# Designing a nanobody against an Rhs protein

The target is the bacterial type IV secretion protein Rhs, possibly a single domain of it: MKRLFTLLLIALLSASSAYAQRMYDGSGRQVGRVDGERYYDGSGHQIGRVDGSTIYDGSGRQLGRIDGQRVYNSSGSQIGRIDGERLYSGSGYQMGRIDGERIYDGSGRQIGRADGLRRMQMIVYFYFFM

The starting nanobody, numbered sequentially along its chain: QVQLQESGGGSVQAGGSLTLSCAASGYILRFYTVGWFRQAPGKENEGVAAITFDGDTITYADSVKGRFTISRDNAKDTVYLRMNSLKPEDTAIYYCASKFGLSLRFSRFRYWGQGTQVTVSS

The two are predicted to dock like this:
């Protein structure tokens, strides 16, 4: 009785985790997922994580940080800026746009879709893990 | 369909020069960070050069610094690798690759070309 309940609980948690927050490319193929603060590729390997405002790669090296509406690399140089739905480079070119669950490049072509991600998670994904 | 296409490969004597080109179909390349990679026979794939989509930041592998130049021409939506002072050790298949994001690390490139052969004879 207790073992069966435990196995059911583990299966439910695993199933819930397996399809919660997922990223897809423009063709609809799953290319990653998010679990808590950790980002994974389509093969399930960790490709990074967020700790506060700082973004790290899968090896634990700092990739950058997001401070307000500004995005910085590991050297402290501004590499991006967020303005509403629009995502800019450090030099002011529009790199892309996030509209609902859909992710577009600067020409308006859909390059991805995210299911269940918060907006900040989508922005982190856009700048650091796409 | 998103596709990258390299051109400009070929054979040259040591000390010579070649220019490789990278263009995309199905998307506008100037909105992407672009890198050049190479794989010599019996060696691992290695990053050679990368340029951010806005052209502000460039990186080179140590083995090619001072000899290779990456550049972009936004009017033609094309990225170039000019290779000077070529050595037999530069013989490899050269790949163009692109990614979103602003890291110049030679990781996480998603879209890849088919490759172009560069052969440098002594």
């Amino acid at each position: 009785m207790k073992r069966l309940f435990t196995l059911l609980l583990i299966a439910l948690l695993s199933a819930s985790s397996a399809y919660a927050q997922r990223m897809y490319d423009g063709s609809g193929r799953q290319v990653g997922r998010v679990d808590g603060e950790r980002y994974y590729d389509g093969s399930g390997h960790q490709i990074g994580r967020v700790d506060g405002s700082t973004i790290y790669d899968g090896s634990g090296r700092q990739l950058g940080r997001i401070d307000g509406q500004r995005v910085y690399n590991s050297s402290g140089s501004q590499i991006g800026r967020i303005d509403g739905e629009r995502l800019y480079s450090g030099s002011g070119y529009q790199m892309g746009r996030i509209d609902g669950e859909r992710i577009y490049d600067g020409s308006g072509r859909q390059i991805g879709r995210a299911d269940g991600l918060r907006r900040m998670q989508m922005i982190v994904y856009f700048y650091f893990f796409m | 369909q998103v596709q990258l296409q390299e051109s400009g490969g070929g054979s040259v004597q040591a000390g010579g020069s070649l220019t490789l080109s990278c263009a995309a179909s199905g998307y506008i390349l100037r909105f992407y960070t672009v890198g050049w990679f190479r794989q010599a026979p019996g060696k691992e794939n290695e990053g050679v050069a990368a340029i951010t989509f806005d052209g502000d930041t460039i990186t080179y592998a140590d083995s090619v610094k001072g000899r290779f130049t990456i550049s972009r021409d936004n009017a033609k939506d094309t990225v170039y690798l000019r290779m000077n002072s070529l050595k037999p050790e530069d013989t490899a298949i050269y790949y163009c690759a692109s990614k979103f994001g602003l890291s110049l690390r030679f990781s996480r490139f998603r879209y890849w070309g088919q490759g172009t052969q560069v052969t440098v004879s002594s």

All structures and binding outcomes here come from computer prediction, not from measurement.

1. Would I28Y with F100K count as an affinity-maturing change? No, it erodes predicted affinity. The binder gains an aromatic ring in CDR1 and trades one for a positive charge in CDR3. Neither this variant nor the starting design has a reliable pose, so contacts cannot explain the loss.

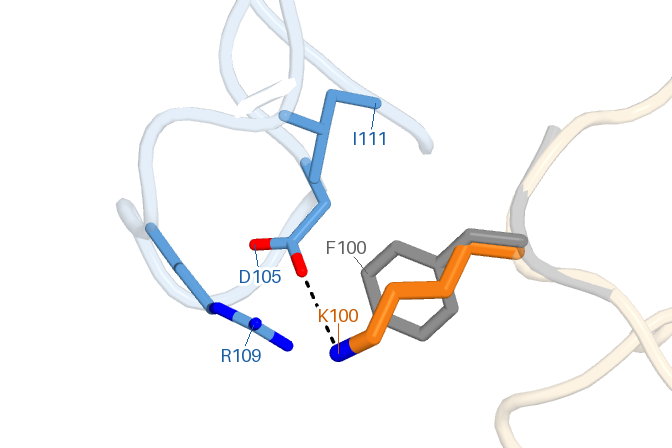
F100K near target Asp105, Arg109 and Ile111, with the old binder laid onto the new pose (old side chain gray, new orange, target residues blue). Here and below, any dashes link polar atoms that lie close in one sampled model; the discussion ignores those that don't recur across predictions.

2. Do Y27W, F31Y, Y32H and D54T weaken the interaction with the target? Yes, the modelled interaction weakens. Three CDR1 rings change in size or polarity, and CDR2 loses a negative charge. The binder's placement remains uncertain, and so does the cause.

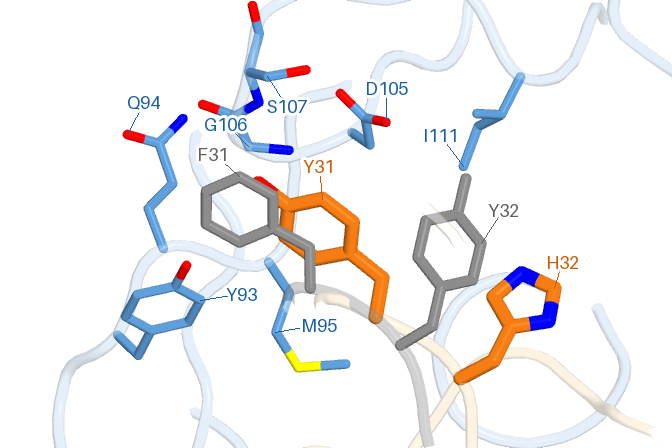
F31Y and Y32H beside target Tyr93, Met95, Asp105 and Ser107.

3. Are Y27V and Y32F bad news for binding? Yes, predicted binding suffers. CDR1 gives up a ring at position 27 and a hydroxyl at 32, again without a trustworthy pose to interpret. The starting design remains the running best.

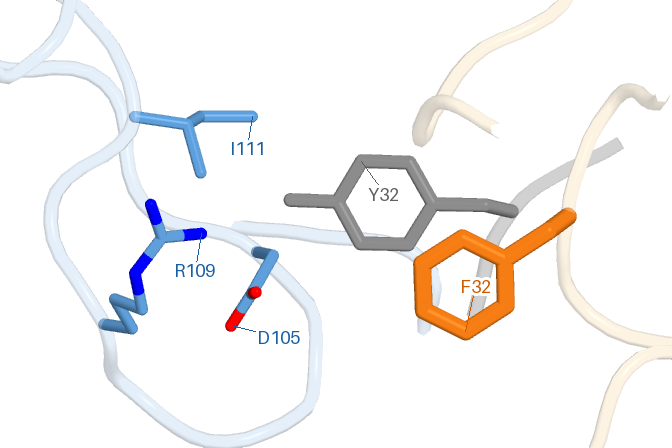
Y32F with target Asp105, Arg109 and Ile111.

4. Up, down or flat: where does binding go after F53W and F106Q? Up, by a large predicted margin. A well-defined pose appears, with Trp53 of CDR2 resting against target Ser89, Met95, Phe126 and Tyr127. Its broad indole ring plausibly suits this largely hydrophobic patch. Binder Gln106 makes no lasting contact, though removing its phenylalanine may also matter. Both substitutions carry forward.

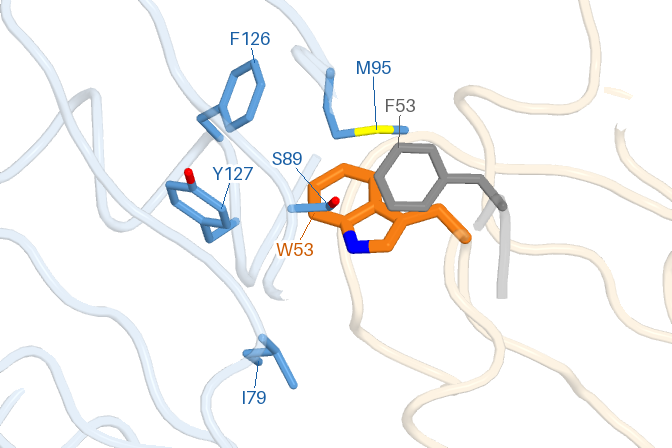
F53W among target Ile79, Ser89, Met95, Phe126 and Tyr127.

5. How do I28T and F100R change affinity? They probably leave it about unchanged, by the prediction. Binder position 28 lets go of target Ser107. Arg100 keeps the phenylalanine's packing on target Phe126 and Met130, loses Asp105 and Ile111, and adds a backbone hydrogen bond with Met130. As the pose shifts, CDR2 gains contacts and CDR1 sheds them, which may even out. Neither substitution is kept in this round.

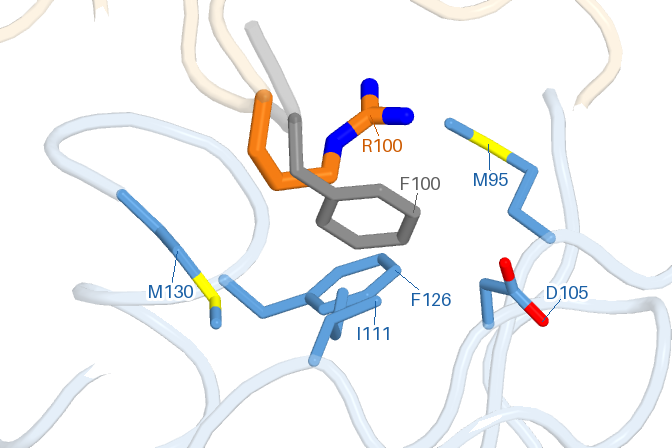
F100R with target Asp105, Ile111, Phe126 and Met130.

6. Would a variant with F31Y, Y32T, L102F and R108K outcompete the running best? No, it is predicted to lose badly, and its pose becomes uncertain. Binder Phe31 previously lay against target Tyr93 and Met95, and Leu102 against Ile79. Shorter side chains may also miss the hydrogen bonds from binder Tyr32 to target Asp105 and from Arg108 to the target's Phe129 backbone.

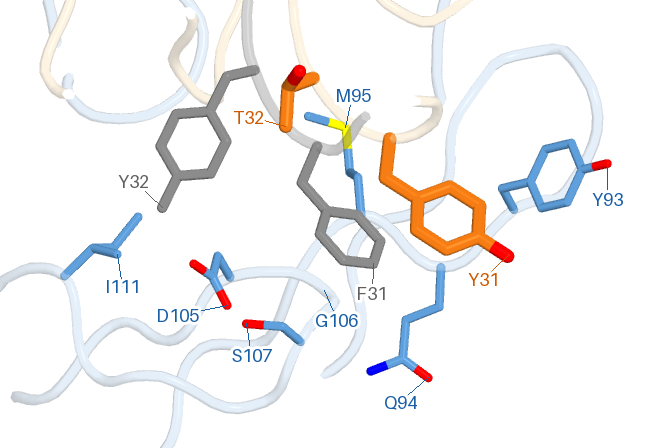
F31Y and Y32T near target Tyr93, Met95 and Asp105.

7. Would G26S, Y32L, R110E and Y111R mature affinity? No, computed affinity erodes sharply, leaving no dependable pose. Leucine cannot replace binder Tyr32's hydrogen bond to target Asp105. The other three positions only grazed the target, although an arginine at binder position 111 might repel nearby target Arg109.

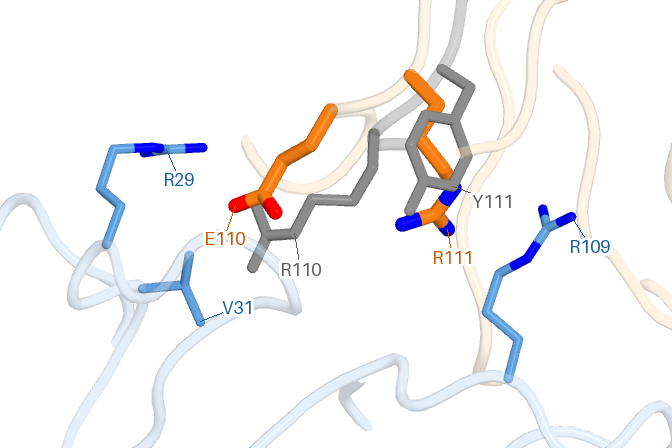
R110E and Y111R with target Arg29, Val31 and Arg109.

8. Do K99I, F100Y, R105Y and R110V weaken the interaction? Yes, severely in the prediction, and the binder no longer settles into place. CDR3 loses three positive charges, including Lys99, which hydrogen-bonded to the backbone of target Met130. Tyr100 also brings a hydroxyl to a ring that lay against target Ile111, Phe126 and Met130. Any of these changes could contribute.

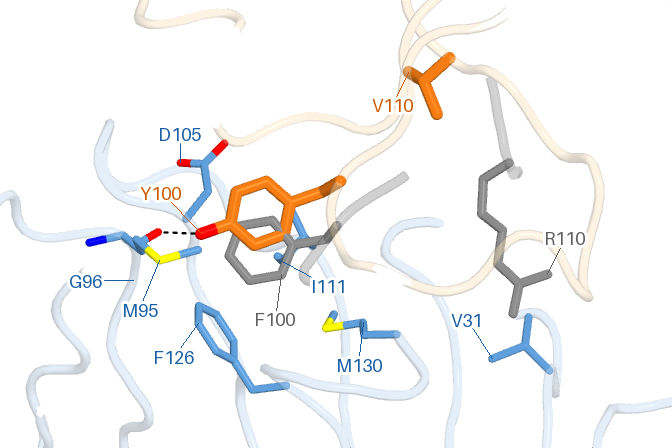
F100Y and R110V beside target Val31, Ile111, Phe126 and Met130.

9. Are D56S and G101N bad news for binding? Yes, modelled binding suffers greatly, and the pose is unresolved. Binder Asp56 leaned on target Ile79, while Gly101 just brushed target Phe126 and Tyr127. Glycine's small size and flexibility may let CDR3 approach this helix, but the round does not separate the two substitutions.

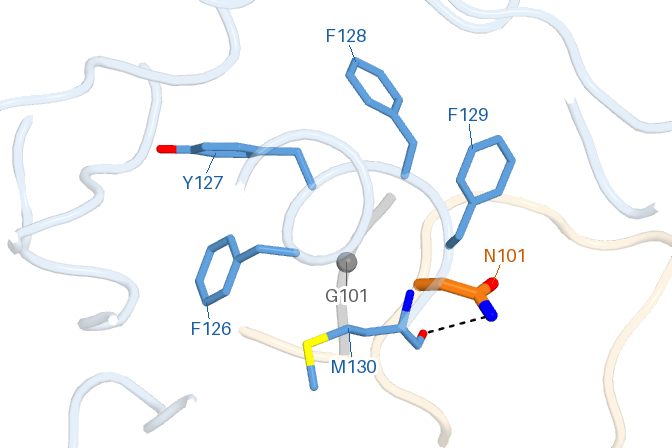
G101N alongside target Phe126 through Met130.

10. Is binding up, down or flat after S103Y and R108S? Down, according to the prediction. Where binder Ser103 made little contact, Tyr103 meets target Ile47, Asp57, Leu63 and Phe129 and forms a backbone hydrogen bond with Phe128. However, binder position 108 loses its bond to the target's Phe129 backbone, and CDR1 loses some packing. Those losses may outweigh the added surface.

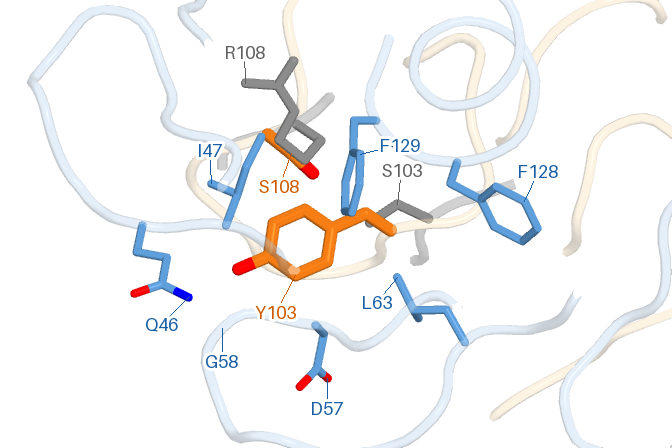
S103Y and R108S with target Ile47, Asp57, Leu63, Phe128 and Phe129.

11. How do I28T, D56A, F100R and R110M change affinity? The prediction is that they raise it, and all four carry forward. Binder Arg110 only skimmed target Val31, whereas hydrophobic Met110 settles against target Ile111 and Met130. In the shifted pose, binder Arg100 and Trp53 hydrogen-bond to the backbones of target Phe126 and Tyr127, respectively. Thr28 and Ala56 make little or no contact. Since I28T and F100R together were neutral in round 5, the gain appears to need D56A, R110M or both.

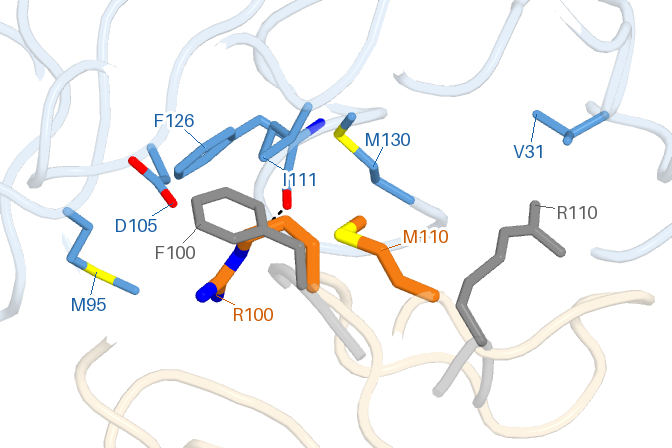
F100R and R110M near target Val31, Ile111, Phe126 and Met130.

12. Would a variant with L102F, R105Y, S107N and R108K beat the running best? No, it is expected to fall far behind, with no clear pose. Binder Leu102 made backbone hydrogen bonds with target Tyr127 and Phe128, which a bulkier ring might disturb. Also at risk are binder Arg105's hydrogen bond to target Ser59 and Arg108's salt bridge with target Asp25.

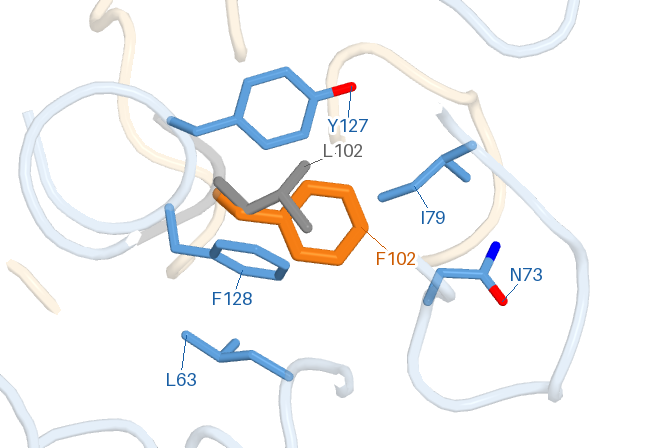
L102F among target Leu63, Ile79, Tyr127 and Phe128.

13. Would R100K with R108Y be an affinity-maturing change? No, predicted affinity drops steeply. Binder Lys100 keeps the arginine's packing, but hydrogen-bonds to the backbone of target Met95 instead of Phe126. Binder Tyr108 trades the salt bridge with target Asp25 for contact with Val31, and Trp53 loses its bond to target Tyr127. Although binder Lys99 gains a bond to target Met130, the original polar network seems to be worth more.

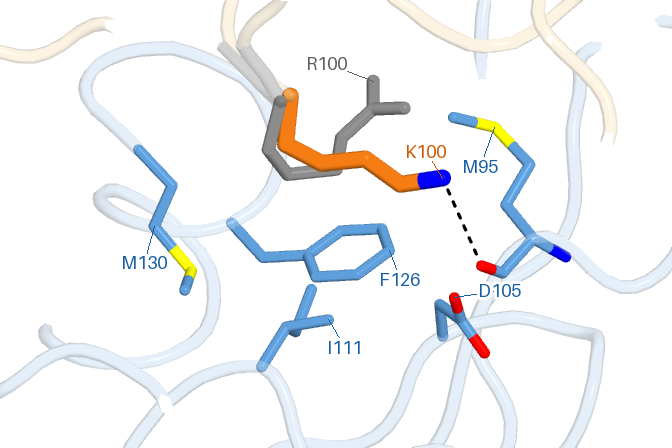
R100K with target Met95, Ile111, Phe126 and Met130.

14. Do S103A and Y111F weaken the interaction? No, the modelled interaction tightens, and both are kept. Each removes a hydroxyl. Binder Ala103 retains the serine's backbone bond with target Phe128 and its contact with Phe129, while Phe111 exchanges a hydrogen bond to target Arg109 for packing on target Ile111. Less polar side chains may suit these hydrophobic neighbours, though neither substitution is tested alone.

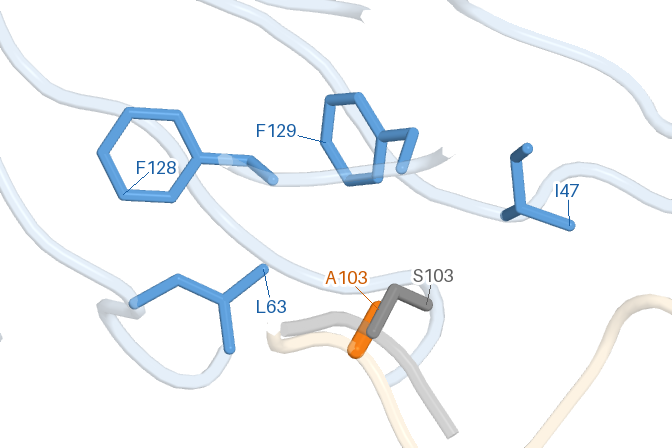
S103A beside target Ile47, Leu63, Phe128 and Phe129.

15. Are G101T and L102F bad news for binding? Yes, predicted binding suffers heavily, and no convincing pose remains. In the running best, binder Gly101 pairs its backbone with target Met130, and Leu102 does so with target Tyr127 and Phe128. A branched threonine and a larger ring could crowd this close pairing.

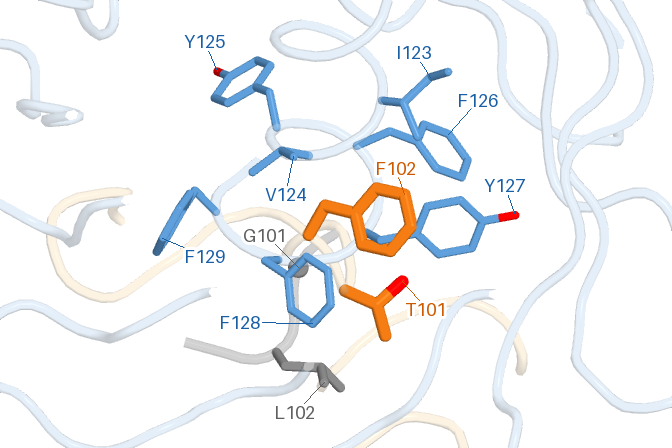
G101T and L102F, with the variant laid onto the earlier design's pose, beside target Ile123 through Phe129.

16. Up, down or flat: what happens to binding with R100F and Q106F? Down, a long way in the prediction, with the pose in doubt. Both restore starting residues. Phenylalanine cannot reproduce binder Arg100's side-chain bond to the target's Phe126 backbone, yet Phe100 was tolerated in round 4. That casts suspicion on Q106F too, although Gln106's faint contact with target Gln46 and Ile47 offers no explanation.

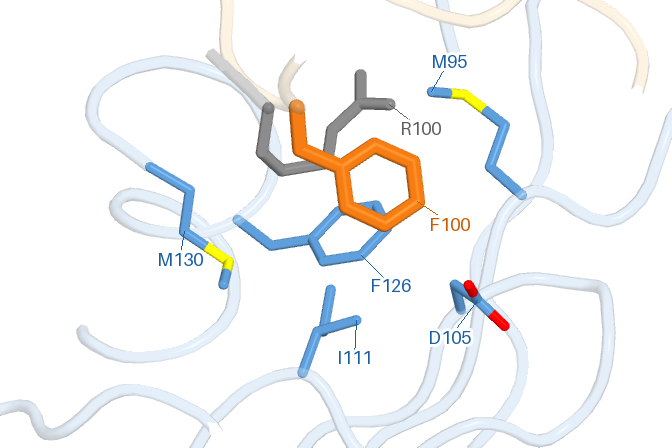
R100F near target Asp105, Ile111, Phe126 and Met130.

17. How do F31Y, A103L, Q106F and M110R change affinity? They are predicted to lower it greatly. Binder Tyr31 adds a hydrogen bond to target Ser91, but Leu103 meets target Ile47 instead of Phe129, and Arg110 gives up the methionine's contact with target Met130. Binder Phe106 finds no steady partner. The pose shifts, and the bonds from binder Trp53 and Arg100 to target Tyr127 and Phe126 disappear, which may explain the decline.

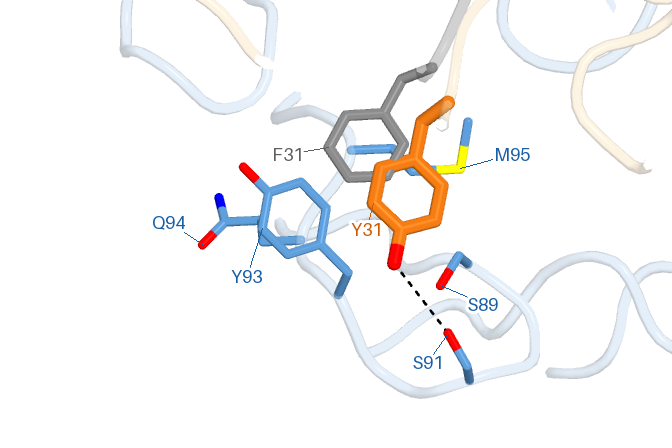
F31Y with target Ser89, Ser91, Tyr93 and Met95.

18. Would a variant with Y32R, R100L, L102I and S107N outcompete the running best? No, the prediction suggests it would lose. Binder Arg32 turns a hydrogen bond with target Asp105 into a salt bridge, Ile102 preserves the backbone pairing, and Asn107 stays peripheral. But Leu100 loses the bond to target Phe126 and the packing on Ile111, while binder Trp53 and Met110 each lose an interaction. The salt bridge apparently does not compensate.

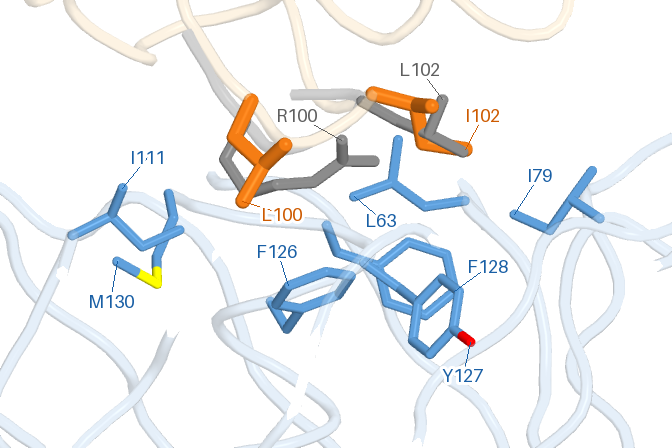
R100L and L102I among target Ile111, Phe126, Tyr127, Phe128 and Met130.

The best design overall comes from round 14 and is predicted to bind far better than the start. It carries I28T, F53W, D56A, F100R, S103A, F106Q, R110M and Y111F: QVQLQESGGGSVQAGGSLTLSCAASGYTLRFYTVGWFRQAPGKENEGVAAITWDGATITYADSVKGRFTISRDNAKDTVYLRMNSLKPEDTAIYYCASKRGLALRQSRFMFWGQGTQVTVSS

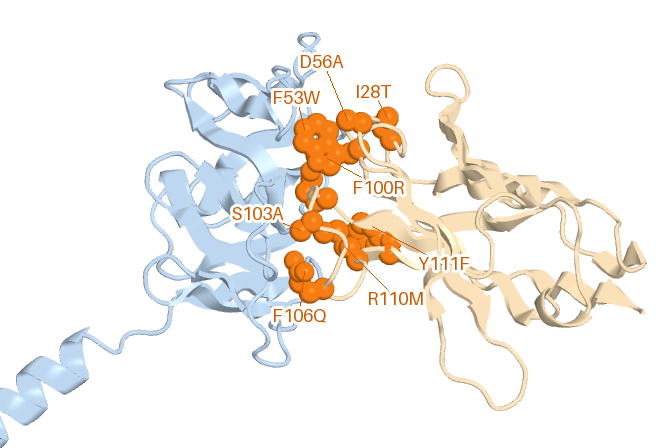
The whole final complex, with the target pale blue, the binder pale orange and side chains that differ from the start as orange spheres.

What does this target want from a binder? The predictions favor a CDR3 whose residues 100 to 103 hydrogen-bond along the backbone of the target's end, Phe126 to Met130. The best arrangement has arginine at 100 for both packing and hydrogen bonding, glycine at 101, leucine at 102 and a small alanine at 103.

Around that core, they favor hydrophobic contact: binder Trp53 on target Ile79, Met95 and Tyr127, Phe31 on target Tyr93 and Met95, Met110 on target Met130, and Phe111 on target Ile111. Polar binder residues Tyr32, Asp54 and Arg105 add hydrogen bonds to target Asp105, Asn73 and Ser59, respectively.

The predictions disfavor variants that enlarge binder Gly101, put phenylalanine at 102 or 106, add bulk at 103, or replace Tyr32 or Arg108. Each of these changes comes bundled with others, so they are patterns to avoid rather than isolated causes.